A nanobody against the GntR-family regulator YhcF

The starting design is a nanobody (VHH) modelled against YhcF, a DNA-binding transcriptional regulator of the GntR family from Staphylococcaceae. Residues are numbered sequentially along each chain, not by an antibody scheme.

Target sequence: MSNLLNEKMPIYEQIRNWLADQIIDETLTEDDKIPSTNEIVTYFKVNHITVSKGVTELVDEGVLYKKRGVGMFVAEGAREKLLASRRQGFVENYLKPMLEEAKKLDLSESDIQKMIDKNGSESE

Starting nanobody: QVQLQESGGGLEQPGGSLRLSCATSGVKLKRVPMGWYRQAPGKQRELVATFLSRGSILYADFVEGRFTISRDNAKNTVYLQMNGLRPEDTAVYYCHAFIFDKELGEYVEYWGQGTQVTVSS

Here is the predicted structure of the unmutated complex.
């Protein structure tokens, strides 16, 4: 089950996540220029519509901003916004599915806490 | 100081297998689009397979499930396992990385020197 999220992700979402990850890890910071749509299309052989969708979602979220005729750039506060958004999504995309599966396996919250304690020290 | 060094090329028979390796330095493999391109004589360089981030992978259509890209972050190495080789796979295979350069304020491509793969006809 651990591999369900990567191989089935739409390509536009993969492009969006690639850019977002670089902002989160601070490779890209405020006012850095992201690659043009043409550069992304050229390097990854992904069509313009797919690239544009991924980039536009980040603009709509206020993570990127557009300078008309120049390109797209990392917005002020982008990293903080992405982290806040990812924390909100953590419950829906990871915690709730884990709890639903735990219910099917008759695991209590105490059981889950013990599993977290045991495995938390091993995961990193 | 990004450096990429390919190895593992050679001569194979149709249907055979090769595993290419790309040793890297100066690159954080998890965070950088990195993979393989190839160039046949008289043709332009074309994408074979590349990581985007966090396990996202793009393959060219001509791969048709025959090749698998992988990486070992502890060894700073990216691999291309090539199975079901065909004469049309004959090319120089290049390791490639696409990395933001803070000093330039732009993305830069890095290429290895290439390793020859030859599949007999």
């Amino acid at each position: 089950m651990s591999n369900l999220l990567n191989e089935k992700m739409p390509i536009y979402e993969q492009i969006r996540n690639w850019l977002a990850d670089q902002i989160i890890d601070e490779t890209l910071t405020e006012d850095d220029k992201i690659p043009s749509t043409n550069e992304i299309v050229t390097y990854f052989k992904v069509n313009h519509i797919t690239v544009s969708k991924g980039v536009t979602e980040l603009v709509d979220e206020g993570v990127l901003y557009k300078k008309r005729g120049v390109g797209m750039f990392v917005a002020e506060g982008a990293r903080e916004k992405l982290l806040a958004s990812r924390r909100q999504g953590f419950v829906e995309n990871y915690l709730k599915p884990m709890l639903e599966e735990a219910k099917k396996l008759d695991l209590s919250e105490s059981d889950i806490q013990k599993m977290i304690d045991k495995n938390g020290s091993e995961s990193e | 100081q990004v450096q990429l060094q390919e190895s593992g090329g050679g001569l194979e028979q149709p249907g055979g297998s090769l595993r290419l390796s790309c040793a890297t330095s100066g690159v954080k493999l998890k965070r950088v689009p990195m993979g393989w391109y190839r160039q046949a004589p008289g043709k332009q360089r074309e994408l074979v397979a590349t990581f985007l981030s966090r396990g996202s992978i793009l393959y060219a259509d001509f791969v048709e499930g025959r090749f698998t890209i992988s990486r070992d972050n502890a060894k700073n190495t990216v691999y291309l396992q090539m199975n079901g080789l065909r004469p049309e796979d004959t090319a120089v295979y290049y390791c490639h990385a696409f990395i933001f350069d803070k000093e330039l304020g732009e993305y830069v491509e890095y290429w290895g020197q290439g390793t020859q793969v030859t599949v007999s006809s």

The nanobody sits across a patch of helices and loops with a largely aromatic centre. Its P33, T50, L52 and L58 gather around target F44, and its F98 lies against target W18, P35 and Y43. The rim is more polar: binder R31, R54 and K102 form salt bridges with target D25, D21 and D32, respectively. All structures and mutational effects described here come from computation, and none was measured experimentally.

The mutant K102R+Y107H is predicted to be beneficial and becomes the running best. In CDR3, arginine keeps the salt bridge to target D32 and exchanges the lysine's hydrogen bond to target T29 for one to the backbone of target T27. Histidine, like the tyrosine before it, hydrogen-bonds to target Q22 and rests on target W18 and P35, but it meets target L28 in place of I34. Both mutations preserve the local chemistry while adjusting its reach, and either could account for the gain.

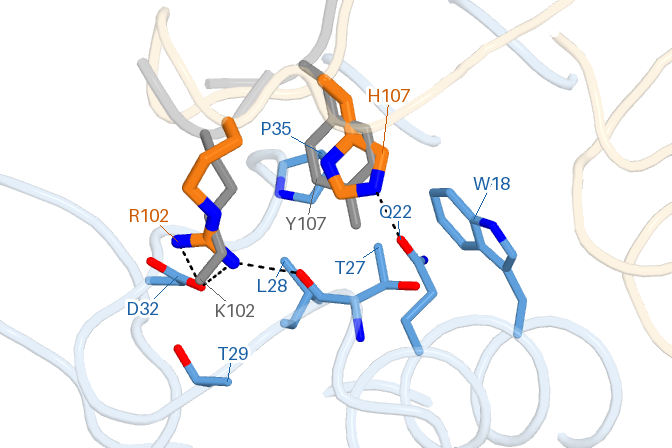
K102R and Y107H beside target W18, Q22, T27, L28, T29 and D32, with old side chains gray, new ones orange and target residues blue. Throughout, dashed lines are the polar contacts of just the one model drawn; only those that persist from model to model count as bonds in the text.

With L52R+Y59L, predicted binding is greatly reduced. Binder L52 lies against target Q14 and F44, whereas binder Y59 only grazes target N6. The mutant cannot be placed reliably on the target, so its contacts are unknown. A plausible cause is the introduction of a long, charged side chain into the nonpolar surroundings of target F44.

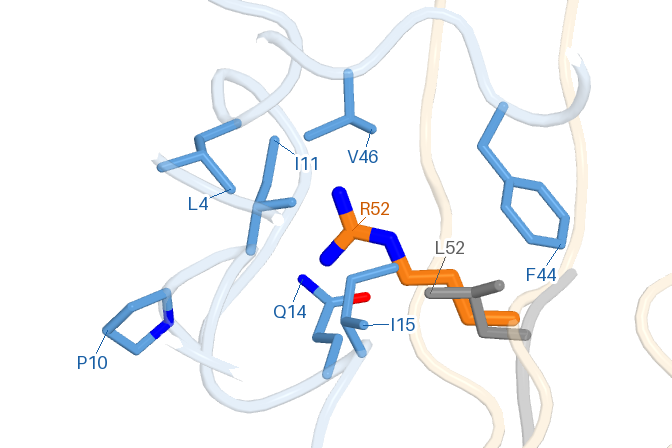
L52R laid onto the earlier design's pose, near target I11, Q14, I15 and F44.

Y59R is predicted to be beneficial and is carried forward. The tyrosine's glancing contact with target N6 goes, and the arginine finds no lasting partner, so the contacts do not explain the improvement. An aromatic ring appears unnecessary here, which casts further suspicion on L52R in the preceding mutant.

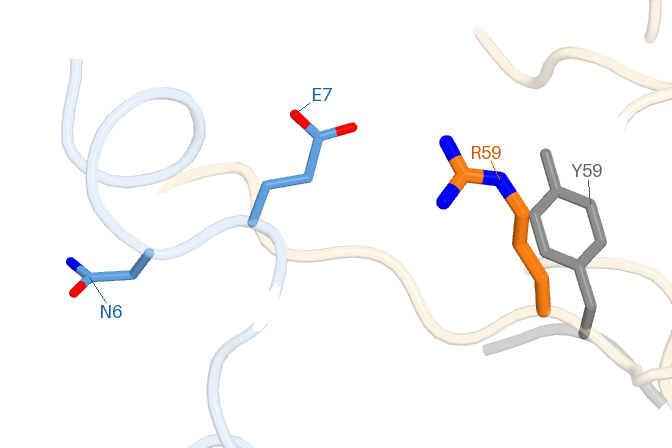
Y59R near target N6 and E7.

R54K+H107L is predicted to be strongly deleterious. In the running best, R54 lies along target N17 and forms a salt bridge with target D21, despite the nearby positive charge of target R86. Binder H107 hydrogen-bonds to target Q22. No dependable binding mode emerges for the mutant. Lysine keeps the charge but leucine cannot keep the hydrogen bond, which suggests, without proving, that H107L is the costlier mutation.

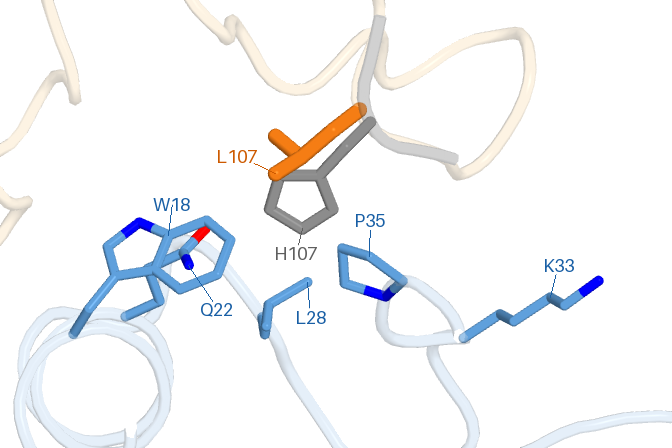
H107L laid onto the earlier design's pose, among target W18, Q22, L28 and P35.

For G55S+F100H, predicted binding is sharply reduced. Binder S55 gains a backbone hydrogen bond with target N6, where glycine had no steady contact. Binder H100 stays against target T27 and L28 but loses the phenylalanine's contact with target D32, and binder S53 loses its hydrogen bond to target D21. The smaller, more polar ring may fit less well, or replacing glycine may distort CDR2.

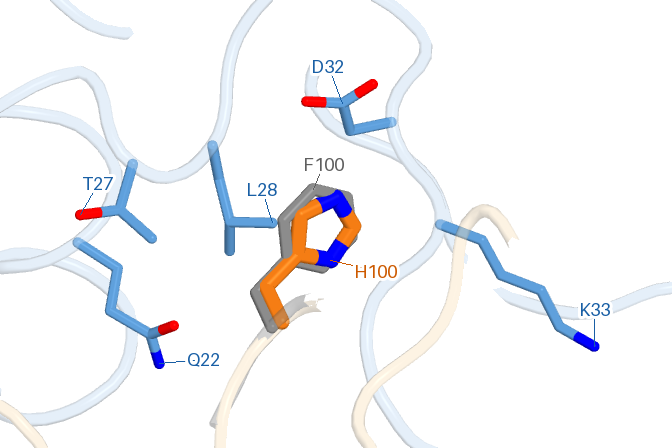
F100H beside target T27, L28 and D32.

P33I+G105N is predicted to be highly deleterious. Binder P33 nestles against target W18 and F44, while binder G105 only brushes target K33, and the mutant's position on the target is uncertain. Proline's compact ring suits aromatic faces, and a branched isoleucine may crowd them, although the loss of a flexible glycine in CDR3 could also matter.

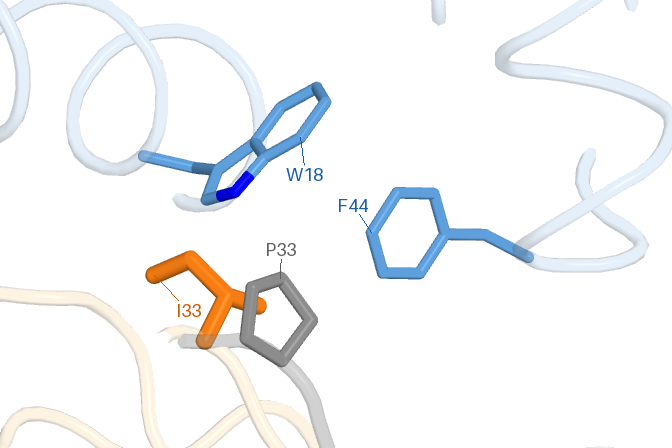
P33I beside target W18 and F44.

With S56T+G105S, predicted binding is reduced. Binder T56 still touches target Q14 but lacks the serine's hydrogen bond to it, and S105 gives up the faint contact with target K33. A new salt bridge between binder K30 and target E124 does not compensate. Threonine's methyl group may turn the hydroxyl away from its partner, though the two mutations are not separated.

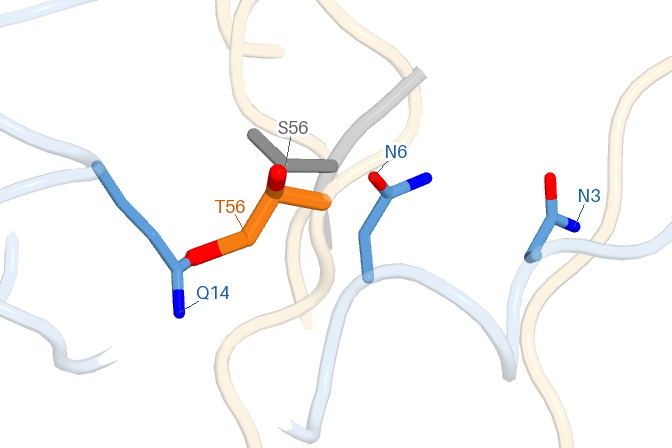
S56T near target N3, N6 and Q14.

The mutant P33R+R54K is predicted to be strongly deleterious. It alters both the proline against target W18 and F44 and the arginine paired with target D21, and it yields no trustworthy complex. Arginine seems a poor match for a small site between aromatic rings. However, each position has already featured in a deleterious pair, so the blame cannot be assigned.

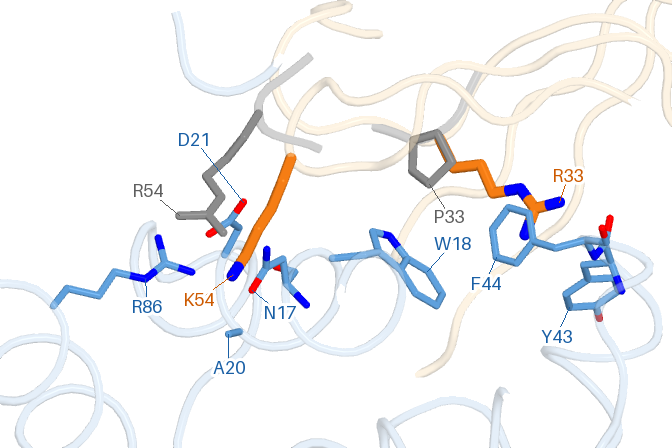
P33R and R54K laid onto the earlier design's pose, near target N17, W18, D21, F44 and R86.

S56K alone greatly reduces predicted binding. The serine fits against target Q14 and hydrogen-bonds to it, whereas the lysine mutant has no well-defined placement. Together with the threonine mutant, this suggests a tight site that favors a very small polar side chain.

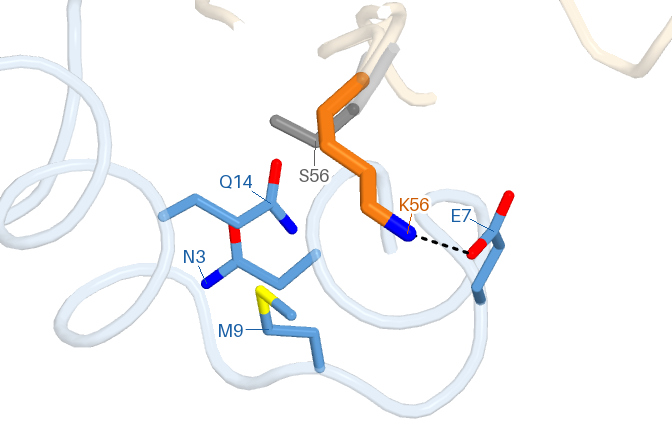
S56K near target N3, E7, M9 and Q14.

R31K is predicted to be neutral, and the running best keeps its arginine. Although binder R31 forms a salt bridge with target D25 in the starting model, it only skims that residue in the running best, and lysine does the same. So loose a contact appears to accept either positive side chain.

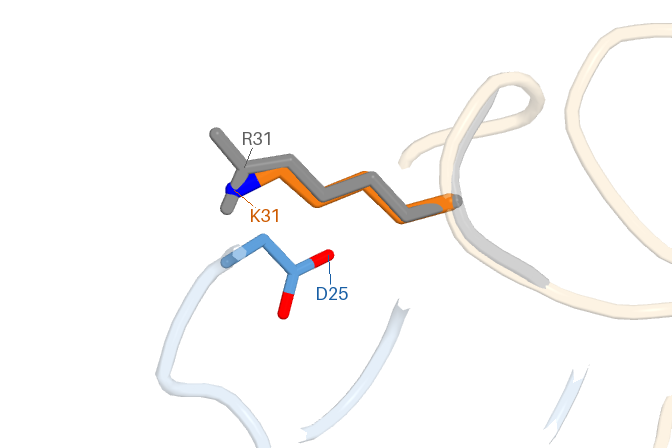
R31K beside target D25.

For I57V+F98N, predicted binding is severely reduced. Binder I57 is marginal to the interface, just reaching target Q14, but F98 is surrounded by target W18, P35, Y43 and F44. The mutant settles into no reliable arrangement. The likelier cause is F98N, because a small polar amide cannot replace the broad nonpolar surface of a phenyl ring.

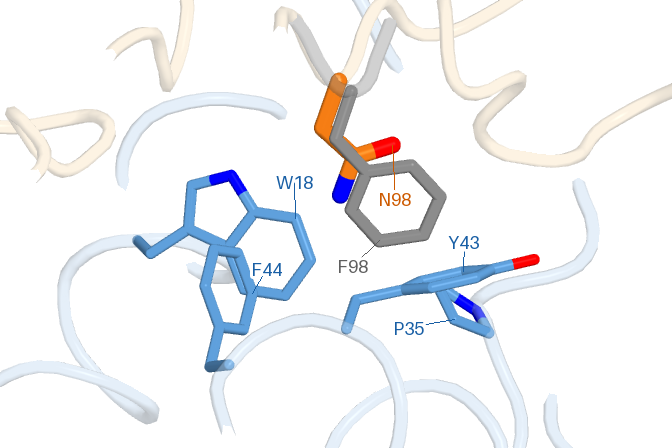
F98N laid onto the earlier design's pose, among target W18, P35, Y43 and F44.

T50Y+F100I is predicted to be highly deleterious. Before mutation, binder T50 abuts target F44 and binder F100 covers target T27, L28 and D32. Afterwards the contacts cannot be assigned with confidence. Tyrosine may be too large for the threonine's space, isoleucine may cover the target loop less well than a flat ring, or both.

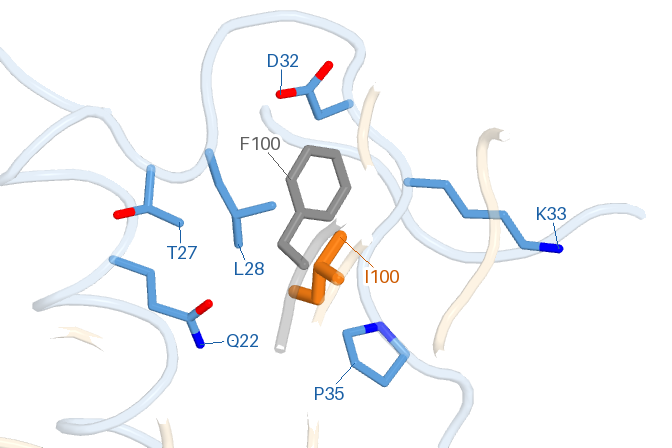
F100I near target T27, L28, D32 and P35.

With R54Y+F98E, predicted binding is greatly reduced. The mutant, for which no convincing complex is obtained, lacks both the charge that pairs with target D21 and the ring that sits among target W18, P35, Y43 and F44. Burying a carboxylate in that cluster should be costly, in keeping with the asparagine mutant, but the lost salt bridge may contribute too.

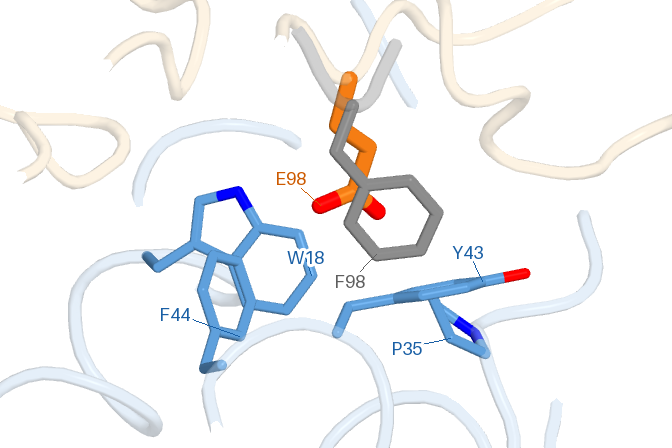
F98E laid onto the earlier design's pose, among target W18, P35, Y43 and F44.

M34I+S53T is predicted to be beneficial, and both mutations join the running best. Binder T53 keeps the hydrogen bond to target D21, gives up the serine's bond to the backbone of target W18, and now packs against target N17 and W18 instead of D21. Binder H107 also regains a contact with target W18 that had lapsed. Threonine's methyl group plausibly improves the fit. Binder residue 34 has no steady target contact in either form, but it could help indirectly by supporting the loops.

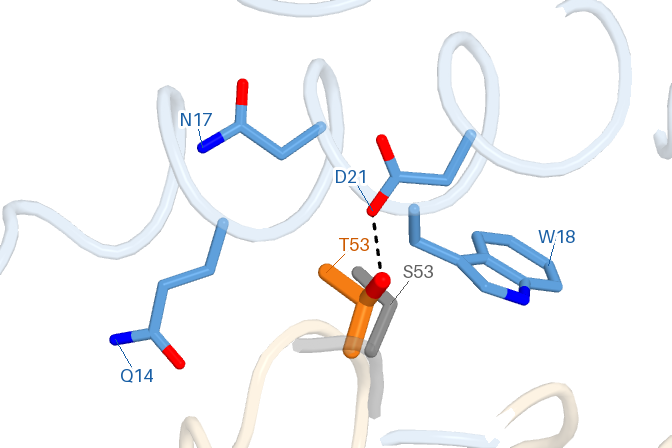
S53T beside target Q14, N17, W18 and D21.

With L52V+E109T, predicted binding is improved, and the pair is retained. Valine keeps the leucine's contacts with target Q14, W18 and F44 but no longer reaches target I15, and threonine only grazes target Y43, on which the glutamate rested. Elsewhere, binder P33 gains packing and a backbone hydrogen bond with target Y43, and binder Y37 meets target K45, while F98 leaves target F44. The shorter side chains may let the nanobody reseat itself, though neither can be credited alone.

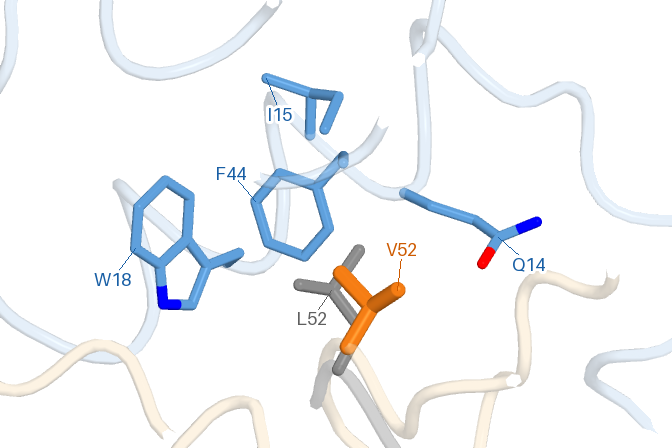
L52V beside target Q14, I15, W18 and F44.

F51W+L58F is predicted to be deleterious and is not kept. Binder residue 51 scarcely meets target F44 with either ring. Binder F58 adds target Q14, I15 and V46 to the leucine's partners, target I11 and F44, but binder P33 loses its hold on target Y43 and V52 loses target Q14. The added bulk may gain local contact at the price of displacing its neighbours.

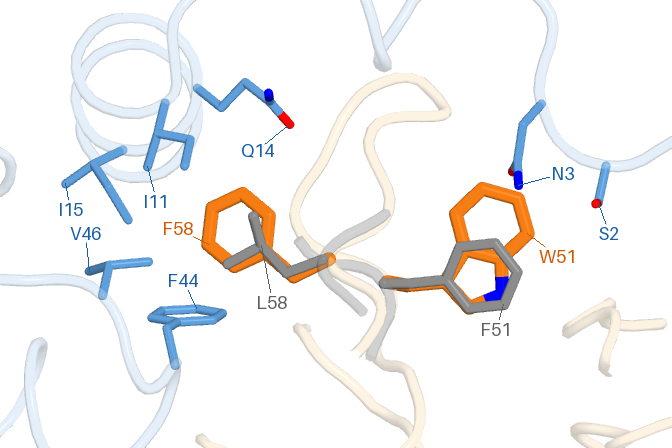
F51W and L58F near target I11, Q14, I15, F44 and V46.

The best design overall carries M34I+L52V+S53T+Y59R+K102R+Y107H+E109T. Its predicted binding is greatly improved over the start, and its interface is modelled with confidence.

Final nanobody: QVQLQESGGGLEQPGGSLRLSCATSGVKLKRVPIGWYRQAPGKQRELVATFVTRGSILRADFVEGRFTISRDNAKNTVYLQMNGLRPEDTAVYYCHAFIFDRELGEHVTYWGQGTQVTVSS

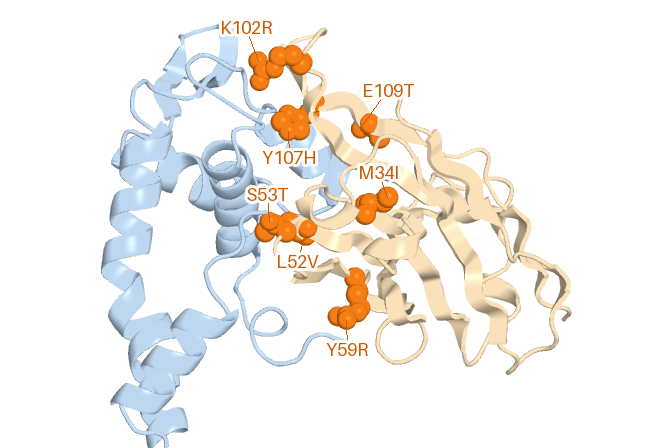
The final complex, with the target pale blue, the nanobody pale orange and side chains that differ from the start as orange spheres.

Against this target, the predictions favor a close nonpolar fit around target W18, Y43 and F44. The binder supplies it with an aromatic F98, compact residues at 33, 50 and 52, and leucine at 58, while its Y37 hydrogen-bonds to the backbone of target T42 and Y43. Binder F100 covers the loop around target L28.

At the rim, the predictions favor hydrogen-bonding side chains of matched size: S56 for target Q14, T53 for target D21 and H107 for target Q22. Binder arginines 54 and 102 pair with target D21 and D32, and either arginine or lysine serves at 31. The clearest thing to avoid is a long, charged side chain at binder position 56. On the less direct evidence of paired mutations, the predictions also disfavor arginine at 33 or 52, polar residues at 98, loss of the phenyl ring at 100 or the hydrogen bond at 107, and extra bulk around target F44, even where it adds contacts.